# An antibody Fv against MoaD

The target is the molybdopterin biosynthesis protein MoaD from the Azotobacter group, a small sulfur carrier with a ubiquitin-like fold. The site spans a lysine-rich loop, neighbouring strands and helices, and the C-terminal tail.

Target sequence: MPTLFVPAPFRKSVEDLSRLEVGAGSVSALLREVDTRYPGFNAQLHGPDGSVKKYIRIFVNGKDIKALDGMETALDTRDEVFIVSAMAGG

Starting Fv: VH: EVKLEESGGGLVQPGGSMKLSCATSGFNFSDYFFDWVRQSPEKGLEWVAEIENLGPATATYYAESVKGRFTISRDDSKRRVYLQMNTLRAEDTGIYYCTGYLWMDMSFQYWGQGTLVTVSA VL: DVVMTQTPLSLPVSLGNQASISCRSSQSLDDGYGNYFLHWYLQKPGQSPKLLIYKGSNRASGVPDRFSGSGSGTDFTLKISRVEAEDLGVYFCSQSYDQSVTFGSGTKLEIK

The two are predicted to dock like this:
Amino acid sequence: MPTLFVPAPFRKSVEDLSRLEVGAGSVSALLREVDTRYPGFNAQLHGPDGSVKKYIRIFVNGKDIKALDGMETALDTRDEVFIVSAMAGG
Amino acid sequence: EVKLEESGGGLVQPGGSMKLSCATSGFNFSDYFFDWVRQSPEKGLEWVAEIENLGPATATYYAESVKGRFTISRDDSKRRVYLQMNTLRAEDTGIYYCTGYLWMDMSFQYWGQGTLVTVSA
Amino acid sequence: DVVMTQTPLSLPVSLGNQASISCRSSQSLDDGYGNYFLHWYLQKPGQSPKLLIYKGSNRASGVPDRFSGSGSGTDFTLKISRVEAEDLGVYFCSQSYDQSVTFGSGTKLEIK
């Protein structure tokens, strides 16, 4: 299963876990599954217009999904998905 | 040492076009996001456009007031940022600043001196 | 768009006195962990804006410690503990919480 790495500011919404294994074929499907397990998780990622918040970036295997297929970026069973926050160093 | 220098402003008629350039030096250009911010007496400081550091086909963003009319671009080999402005309107009049920042900082660290764009019949 | 409301618009002050500038946003700029995407810029006469305070309370490089930022949620304050002549100009608050960055209308700090 793909592994989701959660930045420190968001860990309280996922029982203080820093990583989750999530069966999903795309980034969007992975985030939907996480939100099903932990209601309200995706609200932290999106602004009022439904787009990802400016201070959040999502990477698959070290590459920003904006340089891939965005939210429809395909995931394999060993892929690593990172959510990164510009606030994480503070 | 760090320098951002805008050029290409001037007087243009409504409906006209103009291309602004921002020459940069003194920092690692490829690590930075770049924005255009304009200033007028009527609207104060107004964000216009942003280009990320994802390479030639990188993400770009525009204020609603300029979408479809303005295009931001960057040339990493020349360390330059551009703003192509088409279908210019009187409300586009102002001083245009080139700004740069590292994404982690989320605030405009570097500002050029600005270039004046006047849209008038 | 996030609306940024600054008060006052003009702030006459005697040198050596404290100055205080308020900025209110139309929505929270908070990441939920006490961090704020609210910044302060100073524009001196004839110059471009320069970053003064970022992320609510962090002084940019070279900014004297008489400048301080505070606040939370939607309410933010810039204080200058002892105003000097070099501090005169227009102060702008700004939010980068949203992709559409917005600025306050500015506060002109001037000698009384």

All structures and outcomes here are computational predictions, and none has been tested experimentally. Numbering is sequential along each chain. Binder residues carry a VH or VL prefix, and unprefixed residues belong to the target. Each variant is built on and compared with the template, the best design so far.

At the start, VH W103 lies against Y55, I56, R57, V84, S85 and A86 and hydrogen bonds to the K54 backbone, flanked by VH M104 and VH M106. VH E52 forms a salt bridge with K66, while VL residues meet Y55, the tail, and P9 and F10.

## CDR-H2 beside D64 and K66

The pair VH P56A and VH A57G is predicted to be beneficial and becomes the template. Neither old residue has a steady target contact. Now VH A56 grazes R57, D64, K66 and A67, and VH G57 grazes K66 and A67, although VH L54 stops packing on D64 and K66 and VH Y61 loses its hydrogen bond to K66. Removing a proline and adding a glycine may free the loop to settle closer to the target.

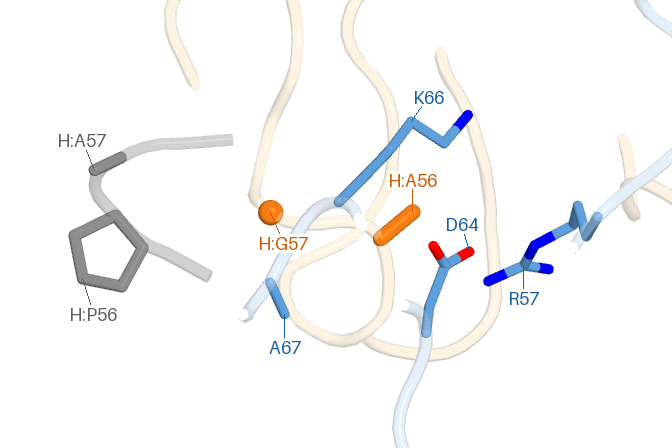
VH P56A and VH A57G near R57, D64, K66 and A67, with the old binder laid onto the new pose; old side chains are gray, new ones orange and target residues blue. Dashes in these pictures mark polar contacts in a single prediction; the text counts only contacts that most of the models share.

With VH G55A and VH T58Y, predicted binding is improved, and both substitutions are carried forward. VH A55 brushes R57, D64 and A67 as the glycine does, and VH position 58 has no steady contact before or after. Elsewhere, VH E50 gains a salt bridge with K54 and VH Y61 recovers its bond to K66, so the benefit may come indirectly through loop shape.

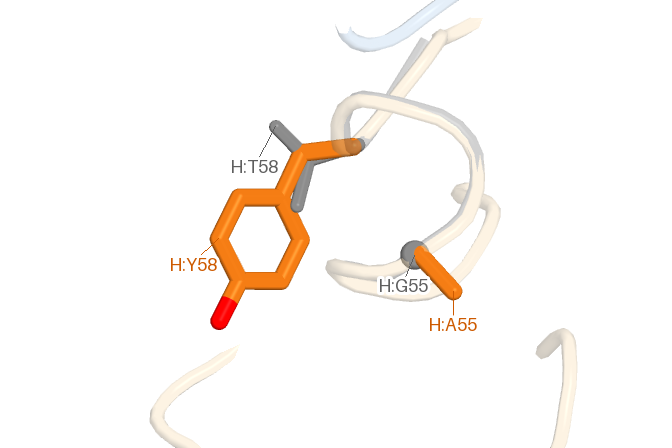
VH G55A and VH T58Y, with no target residue close enough to be drawn.

Combining VH A56N with VL S96A gives a much poorer predicted binder. VH N56 packs on K66 in place of the alanine's light contacts, while VL position 96 still only skims K54. VH Y101 also gains packing on K54, and VL F37 on M87. These contacts do not explain the loss, and the template stays.

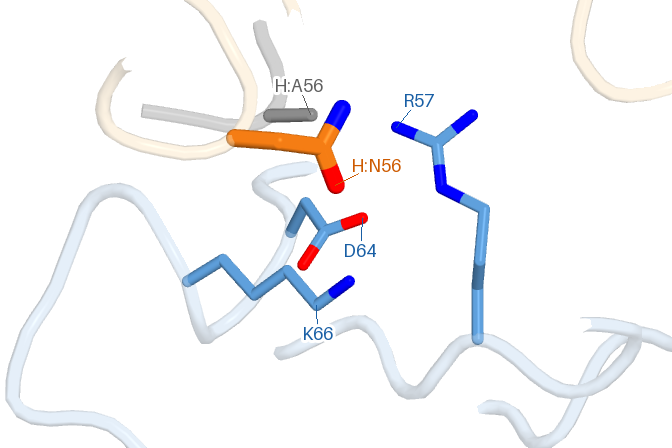
VH A56N with R57, D64 and K66.

## The CDR3 loops around K54 and Y55

VH Y101S together with VL Y97F is predicted to be severely damaging. In the template, VH Y101 hydrogen bonds to K54 and VL Y97 packs on Y55, whereas the variant cannot be placed reliably on the target. Serine gives up both the ring and the reach of tyrosine, and phenylalanine only the hydroxyl, but this pair cannot separate their effects.

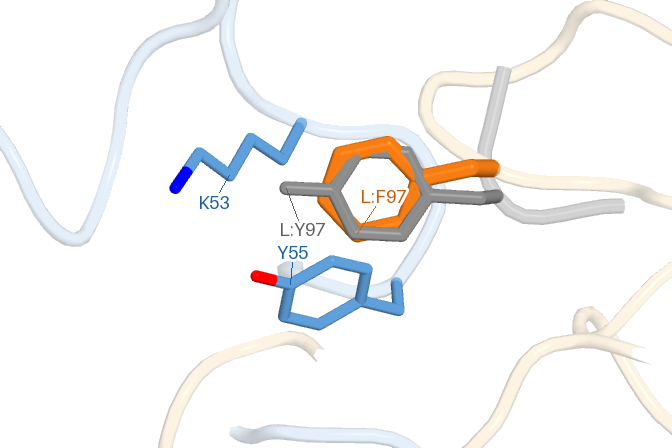
VL Y97F with K53 and Y55, the variant laid onto the earlier design's pose.

The variant with VH W103F and VH M104F is expected to be a weaker binder. VH F103 keeps much of the tryptophan's packing but loses V84 and the hydrogen bond to the K54 backbone, since phenylalanine has no ring NH to donate. VH F104 keeps A86 and reaches V84, apparently without compensating.

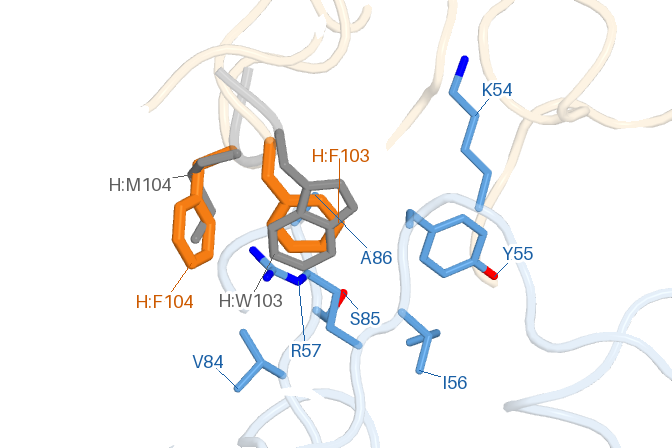
VH W103F and VH M104F with K54, Y55, I56, R57, V84, S85 and A86.

Predicted binding is reduced by VH A59F with VL Y97F. VH F59 packs on K66, which the alanine hardly reaches, and VL F97 still packs on Y55, but the salt bridge from VH E50 to K54 disappears. Because VL Y97F permits a pose here, the earlier loss of one probably involves VH Y101S.

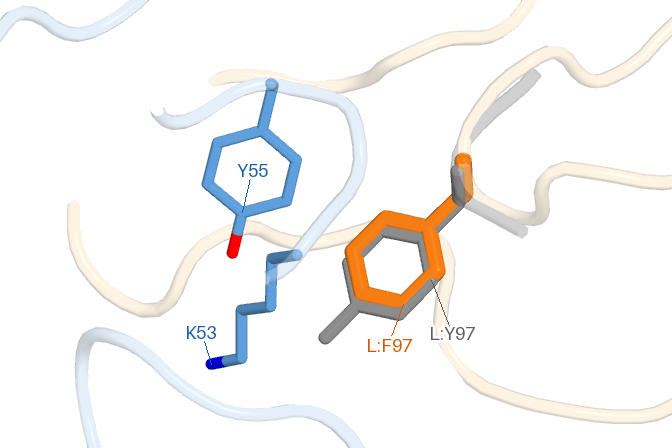
VL Y97F beside K53 and Y55.

## The rim, from P9 to K66

VH A56H and VL Y33I are together predicted to be strongly deleterious. VH H56 packs on R57 and D64 and hydrogen bonds to D64, while VH F33 gains packing and VH E52 a salt bridge with R57. On the other side, VL Y33 packs on P9 and F10 and hydrogen bonds to Q44 and the P9 backbone, but VL I33 only packs on P9 and M87. The lost ring and polar contacts may outweigh the gains, though the histidine could also be costly.

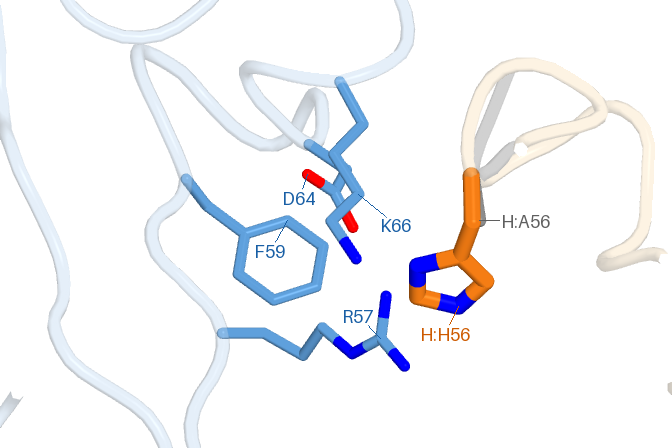
VH A56H with R57, F59, D64 and K66.

VL N35F with VL Q99Y makes a better predicted binder, which becomes the template. VL Q99 only grazes K54, whereas VL Y99 packs on it and hydrogen bonds to K66. Tyrosine suits such a spot, offering a ring for one lysine's aliphatic chain and a hydroxyl for another's amine. VL F35 has no steady contact, giving up the asparagine's packing on M87 and bond to the A88 backbone.

Nearby, VL D31 gains a salt bridge with K53 and a hydrogen bond to Y55, and VL F37 gains packing on M87. The VH E50 salt bridge and the VL Y33 bond to the P9 backbone are lost.

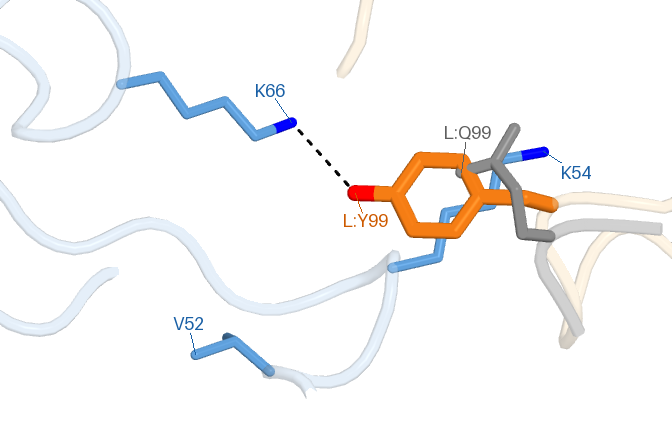
VL Q99Y with V52, K54 and K66.

Predicted binding is sharply reduced with VL Y33D and VL Y99N, and the Fv adopts a different pose. VL D33 pairs with K53 instead of contacting P9, F10, Q44 and M87. VL N99 leaves K54 and K66 for packing and a backbone hydrogen bond with G89. Short polar side chains seem unable to hold the arrangement that the tyrosines support.

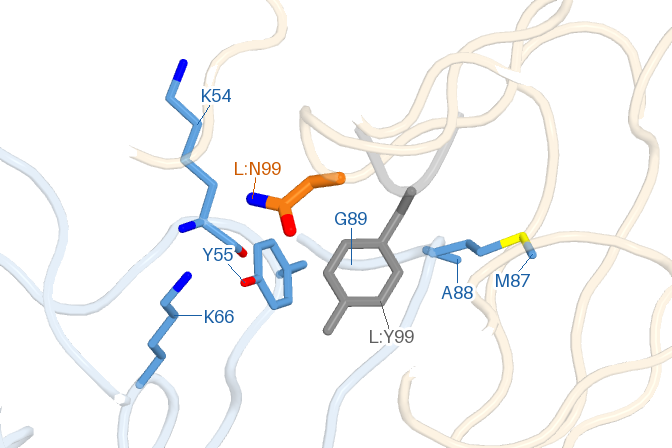
VL Y99N with K54, Y55, K66, M87, A88 and G89, the old binder laid onto the new pose.

## The tail at A86 and M87

A much weaker binder is expected from VH M104S with VH M106Y. VH S104 scarcely reaches A86, on which the methionine packs. VH Y106 retains K54, Y55 and A86 and adds a hydrogen bond to the Y55 backbone, while VL Y99 loses its bond to K66. Less nonpolar cover over A86, or a rigid ring replacing an adaptable methionine, could account for the loss.

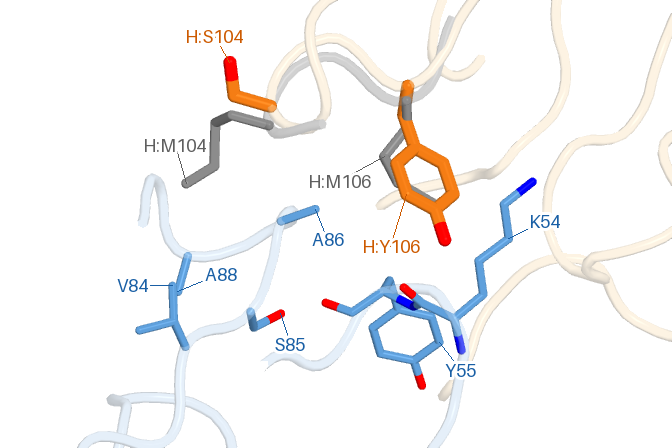
VH M104S and VH M106Y with K54, Y55, V84, S85, A86 and A88.

The pair VL F37M and VL K55Y is predicted to be highly damaging, and no trustworthy pose emerges. In the template, VL F37 packs on both Y55 and M87, and VL K55 hydrogen bonds to the A86 backbone. Together they plausibly pin the tail, which would otherwise be likely to move freely.

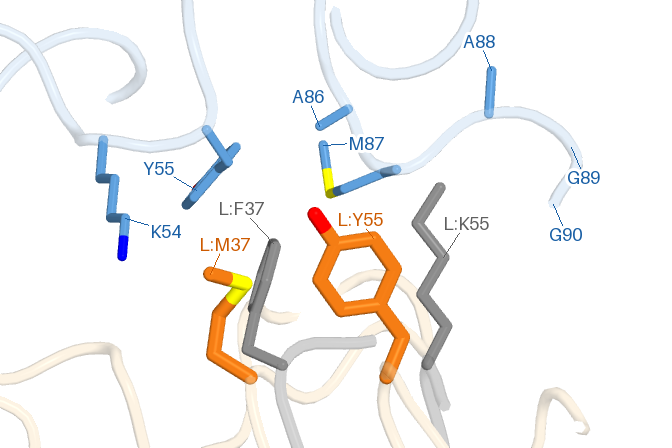
VL F37M and VL K55Y with K54, Y55 and A86 to G90, the variant laid onto the earlier design's pose.

## Around K54, R57 and K66

VH A55G with VL Y99Q is predicted to be about neutral, so the template is retained. VH G55 makes the same glancing contacts as alanine, and VL Q99 packs on K54 without bonding to K66. Both substitutions restore starting residues. This hints that VH T58Y and VL N35F matter more to the earlier gains than their lack of contacts suggests, although the two reversions could also offset each other.

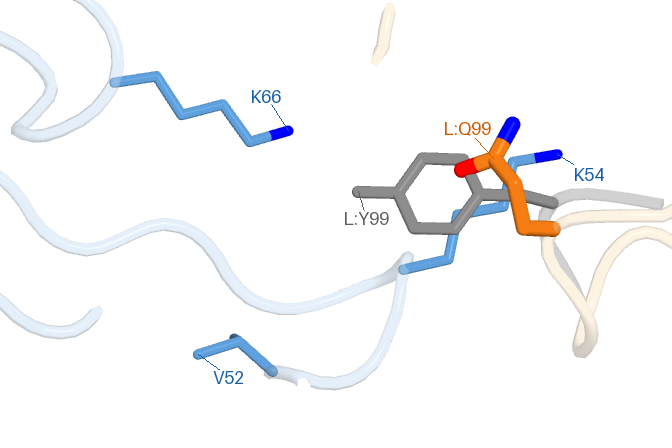
VL Y99Q with V52, K54 and K66.

Introducing VH F33Y and VH Y101K yields a far poorer predicted binder. VH position 33 just brushes R57 with either ring. VH Y101 touches K54 only lightly in this template, but VH K101 puts a positive charge next to it, making repulsion a plausible contributor. VL Y99 also loses its bond to K66, while VL Y33 regains its bond to the P9 backbone.

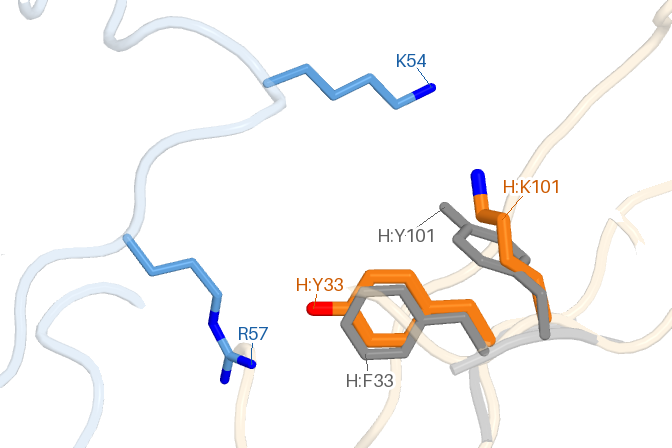
VH F33Y and VH Y101K with K54 and R57.

For VL Y33T with VL Y99D, predicted binding is greatly reduced and the pose shifts. Of the tyrosine's partners, VL T33 keeps only P9. VL D99 leaves K54 and K66 and ends up near the like-charged D49, so an acid aimed at these lysines need not reach them. Also lost are the bonds from VH Y61 to K66 and VL K55 to A86, and VL F37 packing on M87.

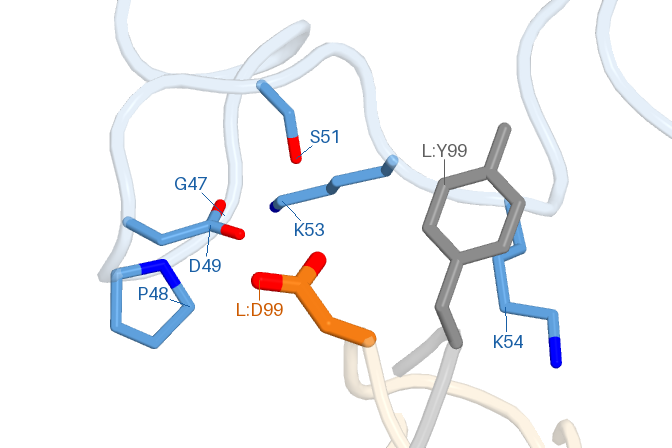
VL Y99D with G47, P48, D49, S51, K53 and K54, the old binder laid onto the new pose.

VH Y101D plus VH W103V is predicted to be severely deleterious, leaving the Fv without a dependable pose. Valine can neither cover the tryptophan's surface from Y55 to A86 nor replace its side-chain bond to the K54 backbone. Any attraction between the aspartate and K54, which VH Y101 only grazes, does not rescue the pair.

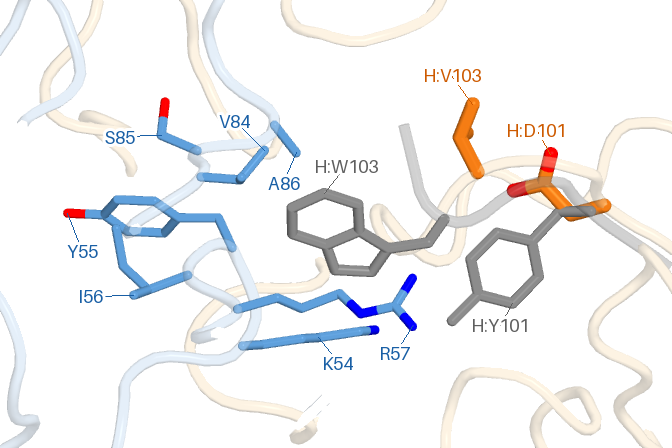
VH Y101D and VH W103V with K54 to R57 and V84 to A86, the variant laid onto the earlier design's pose.

The variant carrying VH L54I and VH A56G is expected to be a much weaker binder. Both positions keep their faint contacts, VH I54 with A67 and VH G56 with R57, D64, K66 and A67, while VL Y99 loses its bond to K66. The contacts explain little of so large a drop. A beta-branched residue and another glycine may alter the loop's preferred shape.

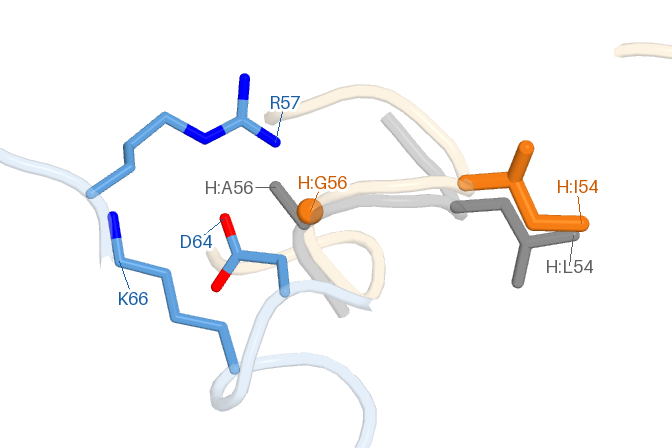
VH L54I and VH A56G with R57, D64 and K66.

## The complete interface

The best design carries VH G55A, VH P56A, VH A57G, VH T58Y, VL N35F and VL Q99Y. It is a far better predicted binder than the starting Fv, and its interface is modelled with confidence.

Final Fv: VH: EVKLEESGGGLVQPGGSMKLSCATSGFNFSDYFFDWVRQSPEKGLEWVAEIENLAAGYATYYAESVKGRFTISRDDSKRRVYLQMNTLRAEDTGIYYCTGYLWMDMSFQYWGQGTLVTVSA VL: DVVMTQTPLSLPVSLGNQASISCRSSQSLDDGYGFYFLHWYLQKPGQSPKLLIYKGSNRASGVPDRFSGSGSGTDFTLKISRVEAEDLGVYFCSQSYDYSVTFGSGTKLEIK

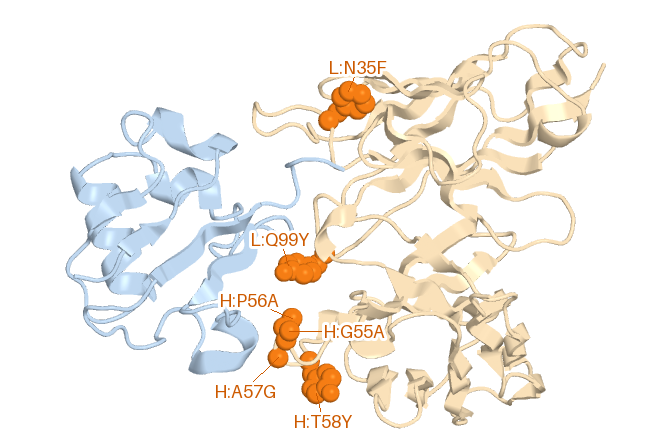
The whole final complex, with the target pale blue, the binder pale orange and side chains that differ from the start as orange spheres.

Every variant changes two residues, so preferences at single positions remain inferences. The predictions favor a core built on tryptophan at VH 103, covering the surface from Y55 to A86 and bonding to the K54 backbone, with flexible, nonpolar methionines at VH 104 and VH 106. They favor aromatic rings at VL 37 and VL 97 against Y55, lysine at VL 55 for the A86 backbone, and tyrosine at VL 33 across P9, F10, Q44 and M87.

Around the target's lysines, the preferred model pairs VL D31 with K53, and VH E52 and VH Y61 with K66. Tyrosine is favored at VH 101, and either tyrosine or glutamine appears workable at VL 99. In CDR-H2, the predictions favor alanine at VH 56 followed by glycine and tyrosine.

They argue against shrinking the interface aromatics, placing a positive charge beside K54, or trading tyrosines for acids simply because lysines are near. An added hydrogen bond or salt bridge is no assurance of better predicted binding, especially when existing packing is given up for it.